Target, a helix-turn-helix protein from Alphaproteobacteria (possibly a single domain of it): MKTTTGSDDDFETMTPERFRLWRKALGLKQKDAADRLGLKKRMIQYYEKGDRDGRPVEIPKSVRLACFAISSGIDDFNGTGTVVAGAPGQPAPADREPETAGHD

Starting design, a 77-residue minibinder: SLSPVEREQLRSRLRILRRAVRNNHKVLRKLRKKQRKARGASKEDREEIRLEIEIAEGILAMNPSMIAEVEEALRAN

Predicted complex (target, then binder):
Amino acid sequence: MKTTTGSDDDFETMTPERFRLWRKALGLKQKDAADRLGLKKRMIQYYEKGDRDGRPVEIPKSVRLACFAISSGIDDFNGTGTVVAGAPGQPAPADREPETAGHD
Amino acid sequence: SLSPVEREQLRSRLRILRRAVRNNHKVLRKLRKKQRKARGASKEDREEIRLEIEIAEGILAMNPSMIAEVEEALRAN
């Protein structure tokens, strides 16, 4: 059970539609988003659909915060205040491959 | 109050955030181009692009406050 369930509903958590739109706005394919988030592509599909085998799927808070980190140019964090930079529209693990931001 | 290591970590974070701002402006430019090219698309497709732009604008609007926090931490110590 999530501890942030608000009875007022003033804050709406990230919906499947918003997750999908976030990914598409950044130009990430589902596989790219999976790689950046450290998840399997199928999990991205479940989050975007909101359903897994007929059961509701909610996007975990850890995933929602990771989406924010990606939008801010962060690819990884080692727990010591050091971060790895990563352009939001590039797949992970992007070991500084010289790709243009305009690909595809 | 900041050690040399902590200060360098904040400077590195600031460089990363500033780069993310530039990249997020690029993302928004690409989305606006996509919107212009979608004049003949379905109403649903055009609305989806509009929502993508709103999300990108929201992300970009949050970046200055993140930068200001790091700048203040560097200044205050």

The site on the target had two parts. One was the helical stretch from E17 to L26, with G27 in the loop beyond it. The other comprised helical F68, S71 and S72, followed by loop and strand residues G73, I74, G81 to V83 and A85 to P88. All structures here were computed, and every statement about binding is a prediction drawn from a modelled interface, not a measurement. Each mutant was made from, and compared with, the best design at that point, called the parent. The first parent was the starting design, which the model could not place reliably on the target.

N23->D + N24->Q, in the binder's first helix, was predicted to be tolerated, with no real gain or loss. One swap added a negative charge and the other lengthened an amide side chain. Neither parent nor mutant docked convincingly, so there were no contacts to compare, and the parent was kept.

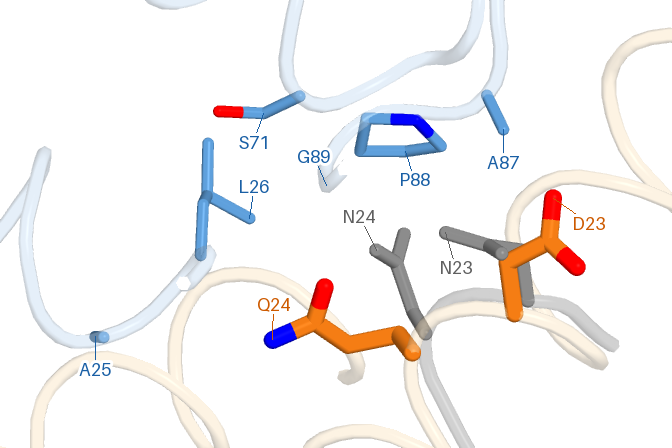
Binder swaps N23->D + N24->Q near target A25, L26, S71 and A87, with old side chains in gray, new ones in orange and target residues in blue. These views use one predicted model apiece and draw its polar contacts as dashes; only those that persist from model to model count as bonds in the text.

N24->E underperformed in silico and was dropped. It put an acid in place of a neutral amide on the first helix, but with both poses uncertain, no contact could account for the decline.

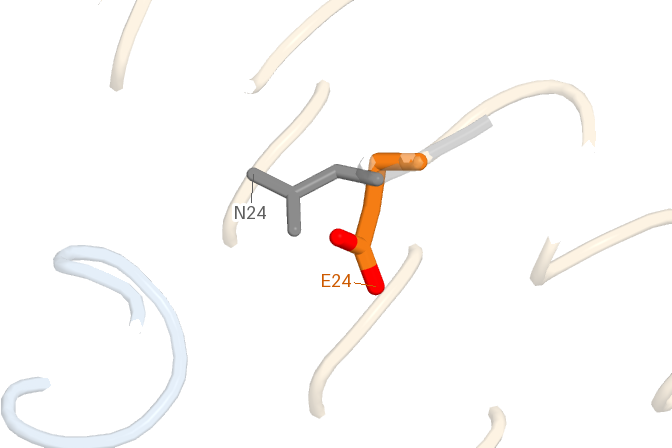
Binder swap N24->E, with no target residue close enough to be drawn.

R13->Y was disfavored by the calculation, so the arginine stayed. The first helix had traded a flexible, positively charged side chain for an aromatic ring. The binder still lacked a dependable placement, which left the cause open.

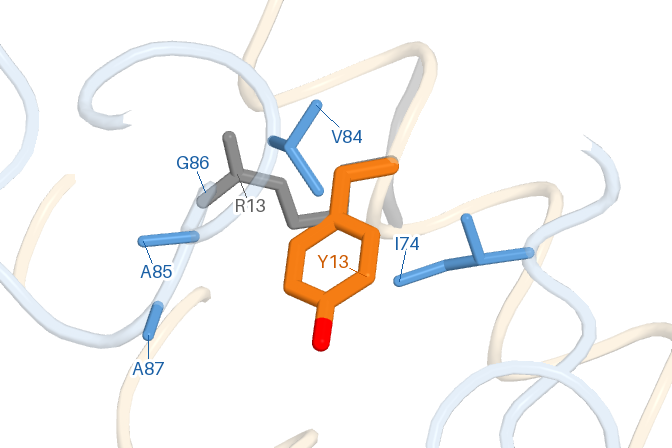
Binder swap R13->Y with target I74, V84, A85, G86 and A87.

E52->V was predicted to strengthen binding greatly, and this mutant became the parent. Where the glutamate version had no settled pose, the valine, on the second helix, rested against target L21, K24 and A25. Leucine, alanine and the hydrocarbon stem of lysine make a largely nonpolar patch. A compact hydrophobic side chain probably suited it because burying a carboxylate there would mean stripping away its water at considerable cost.

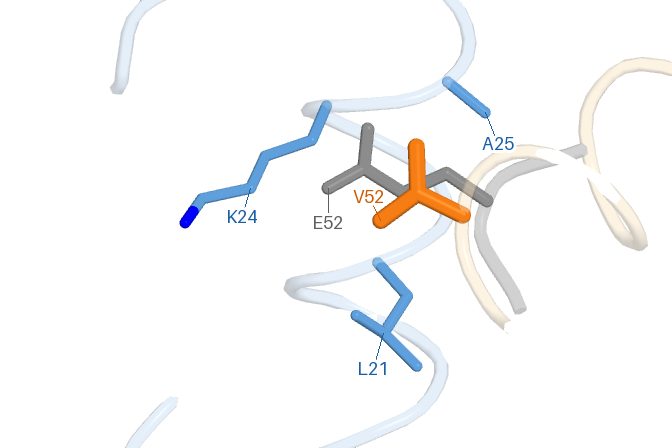
Binder swap E52->V with target L21, K24 and A25.

Q9->E + E48->K was far less likely to bind, by the model, and was discarded. In the parent, binder Q9 on the first helix hydrogen-bonded to target T82, while binder E48 on the second formed salt bridges with target R20 and K24. The mutant could no longer be placed with confidence. A lysine facing those positive residues was a plausible cause, although the two swaps were not tested separately.

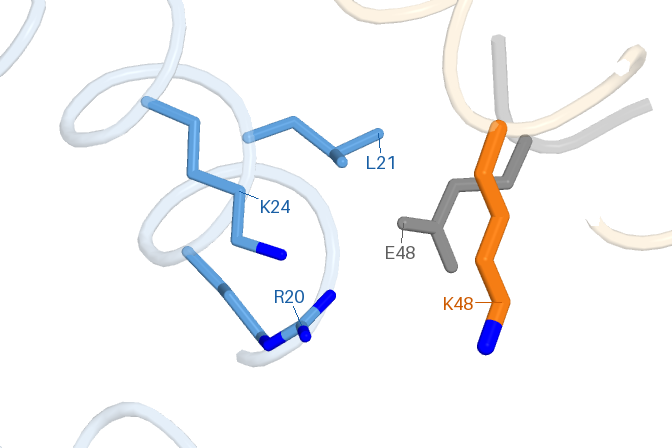
Binder swap E48->K with target R20, L21 and K24.

M62->H made little difference to the calculation, and the parent stood. The methionine, on the second helix, had leaned on the ring of target F68, whereas the histidine found no lasting partner. Methionine generally pairs well with aromatic rings, but this particular contact appeared dispensable.

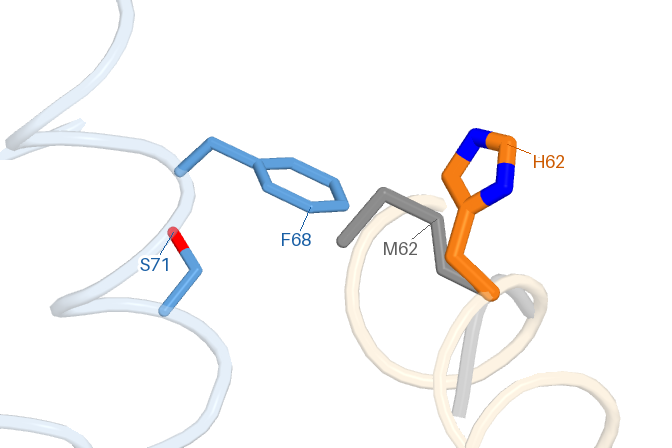
Binder swap M62->H with target F68 and S71.

A56->I was predicted to be severely damaging and was not kept. The binder's alanine, a turn along the second helix from V52, had sat against target A25, and with isoleucine the pose became unreliable. Facing alanines let two helices approach closely, so a larger, branched side chain may have had too little room.

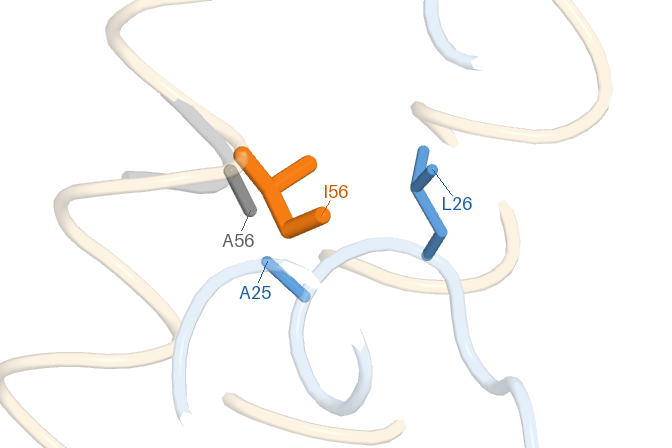
Binder swap A56->I with target A25 and L26.

A56->E also underperformed by a wide margin in silico. The parent's contact with target A25 again gave way to an uncertain placement. Glutamate brought charge as well as size to a nonpolar spot, but since uncharged isoleucine had fared badly too, size was the simpler shared explanation. Alanine was retained.

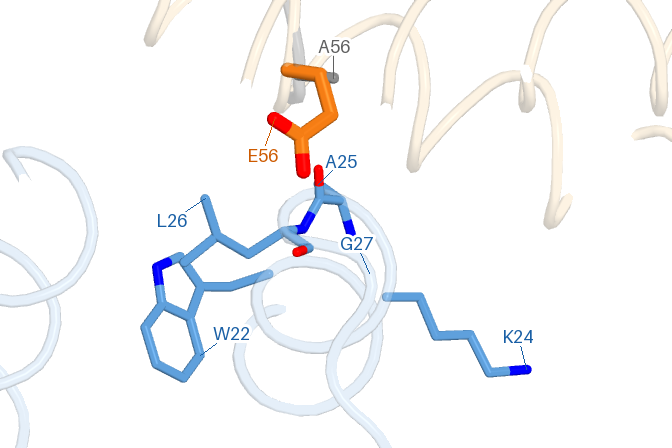
Binder swap A56->E with target W22, K24, A25, L26 and G27.

I16->G + I55->T outperformed the parent in silico, and both swaps were carried forward. On the first helix, binder I16 had covered target G73, V83 and A85, while glycine only grazed target S72, G73, A85 and G86. On the second, threonine kept the isoleucine's contacts with target L21 and A25. Elsewhere, binder R13 gained hydrogen bonds to the backbone and side chain of target S72 and settled against target I74, while binder E48 lost its packing with target L21. Removing bulk at position 16 may have let R13 reach the target, but neither swap was tried alone, so the credit belonged to the pair.

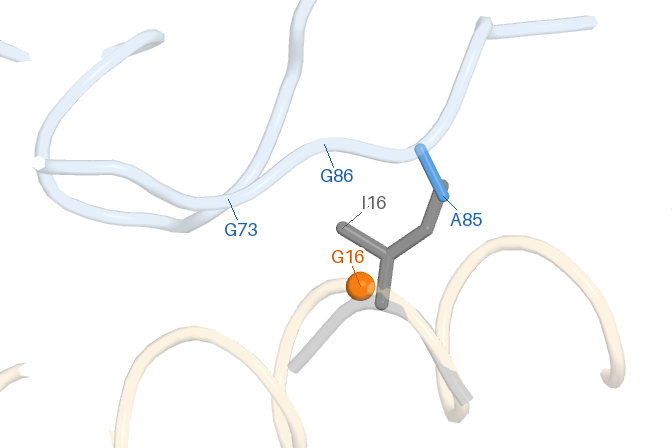
Binder swap I16->G with target G73, A85 and G86.

V27->L was predicted to weaken binding and was set aside. The valine, on the first helix, had touched target G27, and the longer leucine reached target A25 and L26 as well. However, the pose moved, binder Q9 stopped packing against target G81, and binder R13 lost its bond to the side chain of target S72. Extra local contact seemed to come at the expense of interactions farther along the helix.

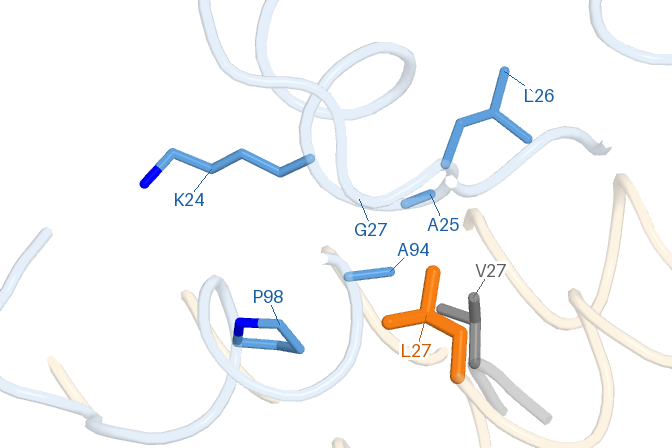
Binder swap V27->L with target K24, A25, L26 and G27.

The calculation disfavored L31->H, leaving the parent unchanged. Neither side chain at this first-helix position contacted the target consistently, yet the binder shifted. Its L17 picked up target G73, its V27 moved from target G27 to A25, its Q9 came off target G81, and its R13 lost the bond to the target's S72 hydroxyl. The effect was presumably indirect, perhaps through the packing of the binder's own helices.

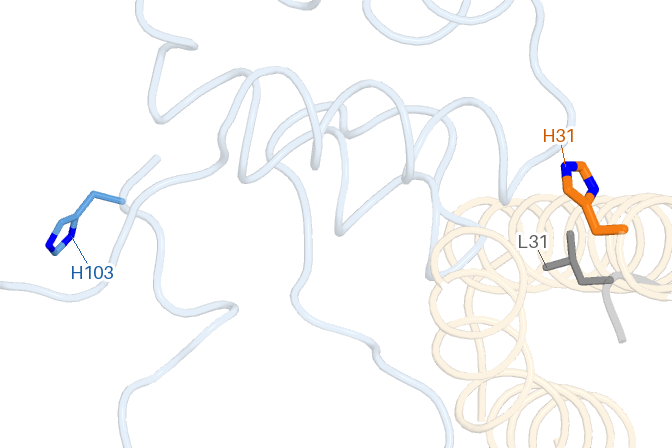
Binder swap L31->H with target H103.

With A56->M, predicted binding weakened sharply, and the swap was rejected. Methionine kept the alanine's contact with target A25 and added target L26. Meanwhile, binder Q9 lost its hydrogen bond to target T82, binder R13 lost its bond to the side chain of target S72, and binder V27 left target G27. Branched, charged and flexible replacements had now all done much worse than alanine, suggesting a size limit at this position.

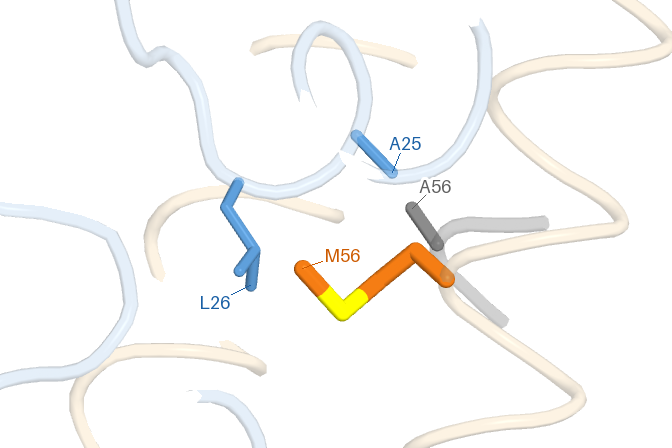
Binder swap A56->M with target A25 and L26.

P64->Q was predicted to be advantageous and gave the new parent. Neither residue held a steady contact with the target, so the interface did not explain the gain. Proline lacks the backbone NH needed for helical hydrogen bonding, and glutamine may have made the second helix more regular beside binder N63 and M66.

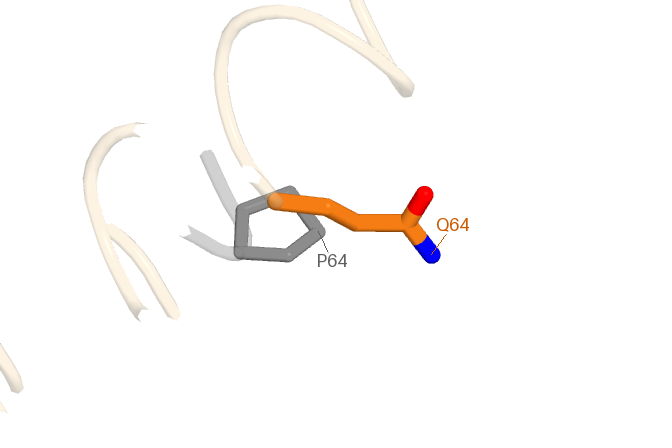
Binder swap P64->Q, with no target residue near enough to be shown.

N63->H was strongly disfavored by the calculation and went no further. Like the asparagine, the histidine hydrogen-bonded from the second helix to the backbone of target S71, and it also pressed against that residue. But binder R13 lost its bond to the side chain of target S72, and binder A20 lost its packing against the same serine. The ring may have crowded a region where the smaller amide fitted.

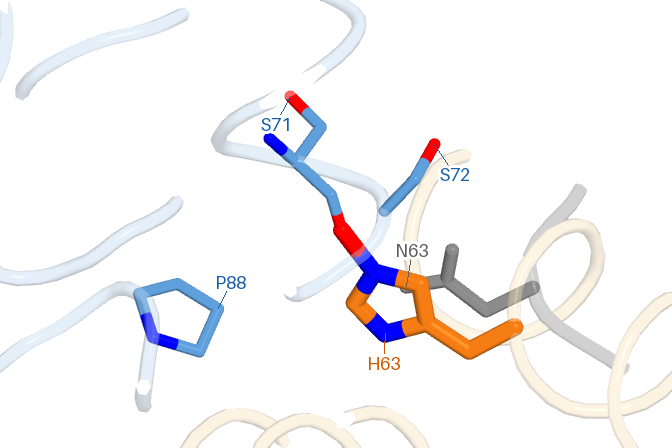
Binder swap N63->H with target S71, S72 and P88.

Q9->I was about as likely to bind as the parent, by the model, and was not adopted. In this parent the glutamine lay against target G81 and hydrogen-bonded to its backbone, whereas isoleucine merely brushed it. That bond apparently contributed little, as is common for polar contacts that water can replace.

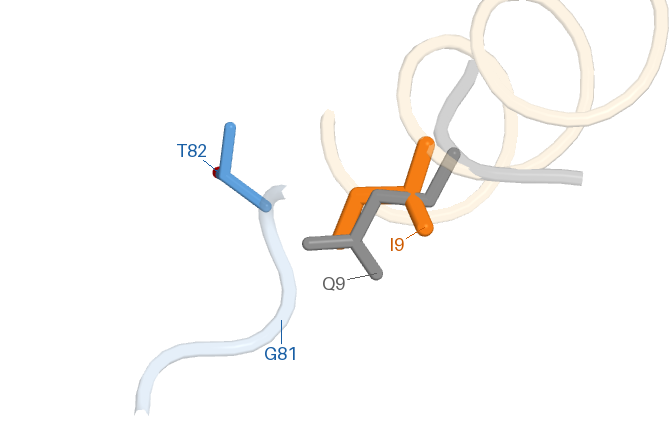
Binder swap Q9->I with target G81 and T82.

R19->I + T55->M was predicted to be tolerated but brought no advantage, so the parent remained. On the first helix, the arginine had skimmed target A85 to P88, and isoleucine made firmer contact with target A87. On the second, methionine preserved the threonine's contacts with target L21 and A25 and extended to target R18. Either the added packing mattered little or the two swaps offset each other.

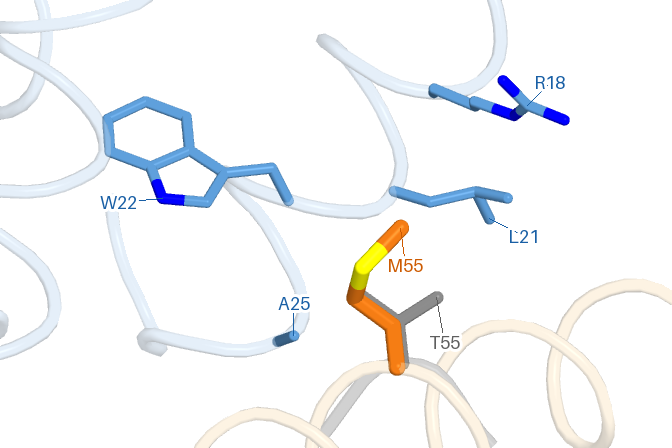
Binder swap T55->M with target R18, L21, W22 and A25.

N24->S performed on a par with the parent in silico and was not carried forward. The asparagine had made only glancing contact with target L26, and the shorter serine made none that persisted. There was probably little to lose at this position by shortening the side chain.

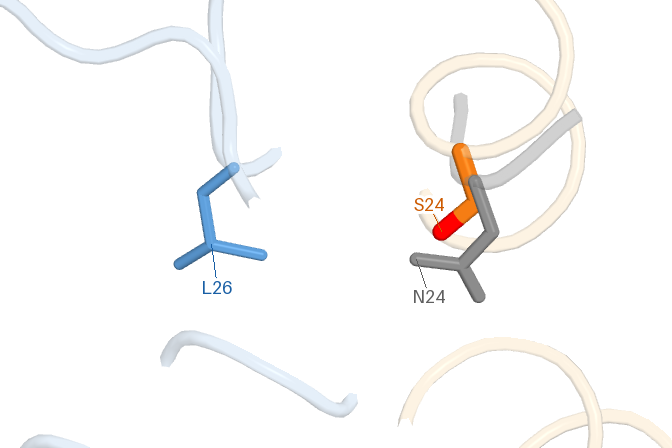
Binder swap N24->S with target L26.

The best design overall carried I16->G + E52->V + I55->T + P64->Q. By the model, it was far more likely to bind than the starting design, and its interface was predicted with confidence.

Its sequence: SLSPVEREQLRSRLRGLRRAVRNNHKVLRKLRKKQRKARGASKEDREEIRLVIETAEGILAMNQSMIAEVEEALRAN

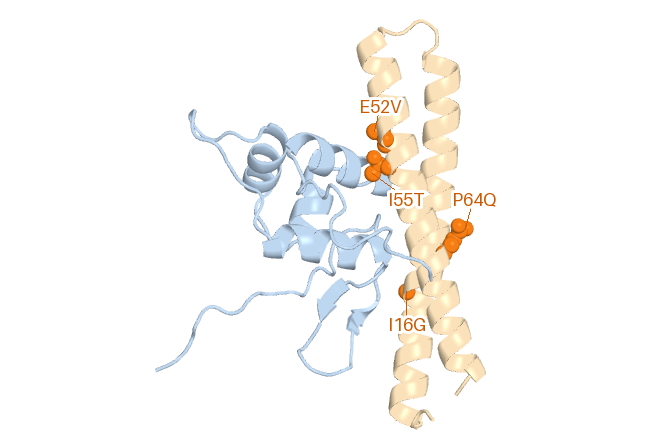
The whole final complex, with the target in pale blue, the binder in pale orange and the side chains that differ from the start as orange spheres.

Taken together, the predictions favored a binder whose second helix laid a mostly nonpolar face across target L21, A25 and L26, using binder L51, V52, T55, A56 and I59. The clearest preferences were for a compact hydrophobic residue over an acid at binder position 52, and for a side chain as small as alanine at 56. Position 55 looked more permissive, since isoleucine, threonine and methionine all reached the same patch. Beside this face, acidic binder E48 complemented target R20 and K24, although its reversal was tested only alongside another swap.

Around target S71 and S72, the predictions favored close polar contacts: a small amide at binder position 63 and an arginine at 13, with binder L17, A20 and M66 packed against target S72. The bond from binder R13 to that serine's side chain disappeared in several disfavored mutants, making it a useful sign of a well-seated binder, though not a proven cause. Glycine at binder position 16 was favored jointly with threonine at 55, and glutamine was preferred to proline at 64, while binder Q9 and M62 could each give up their contacts at little predicted cost. The calculations argued against bulk at binder positions 27, 56 and 63, histidine at 31 and probably a positive charge at 48. Larger side chains that touched more of the target were repeatedly disfavored when contacts elsewhere were lost in exchange.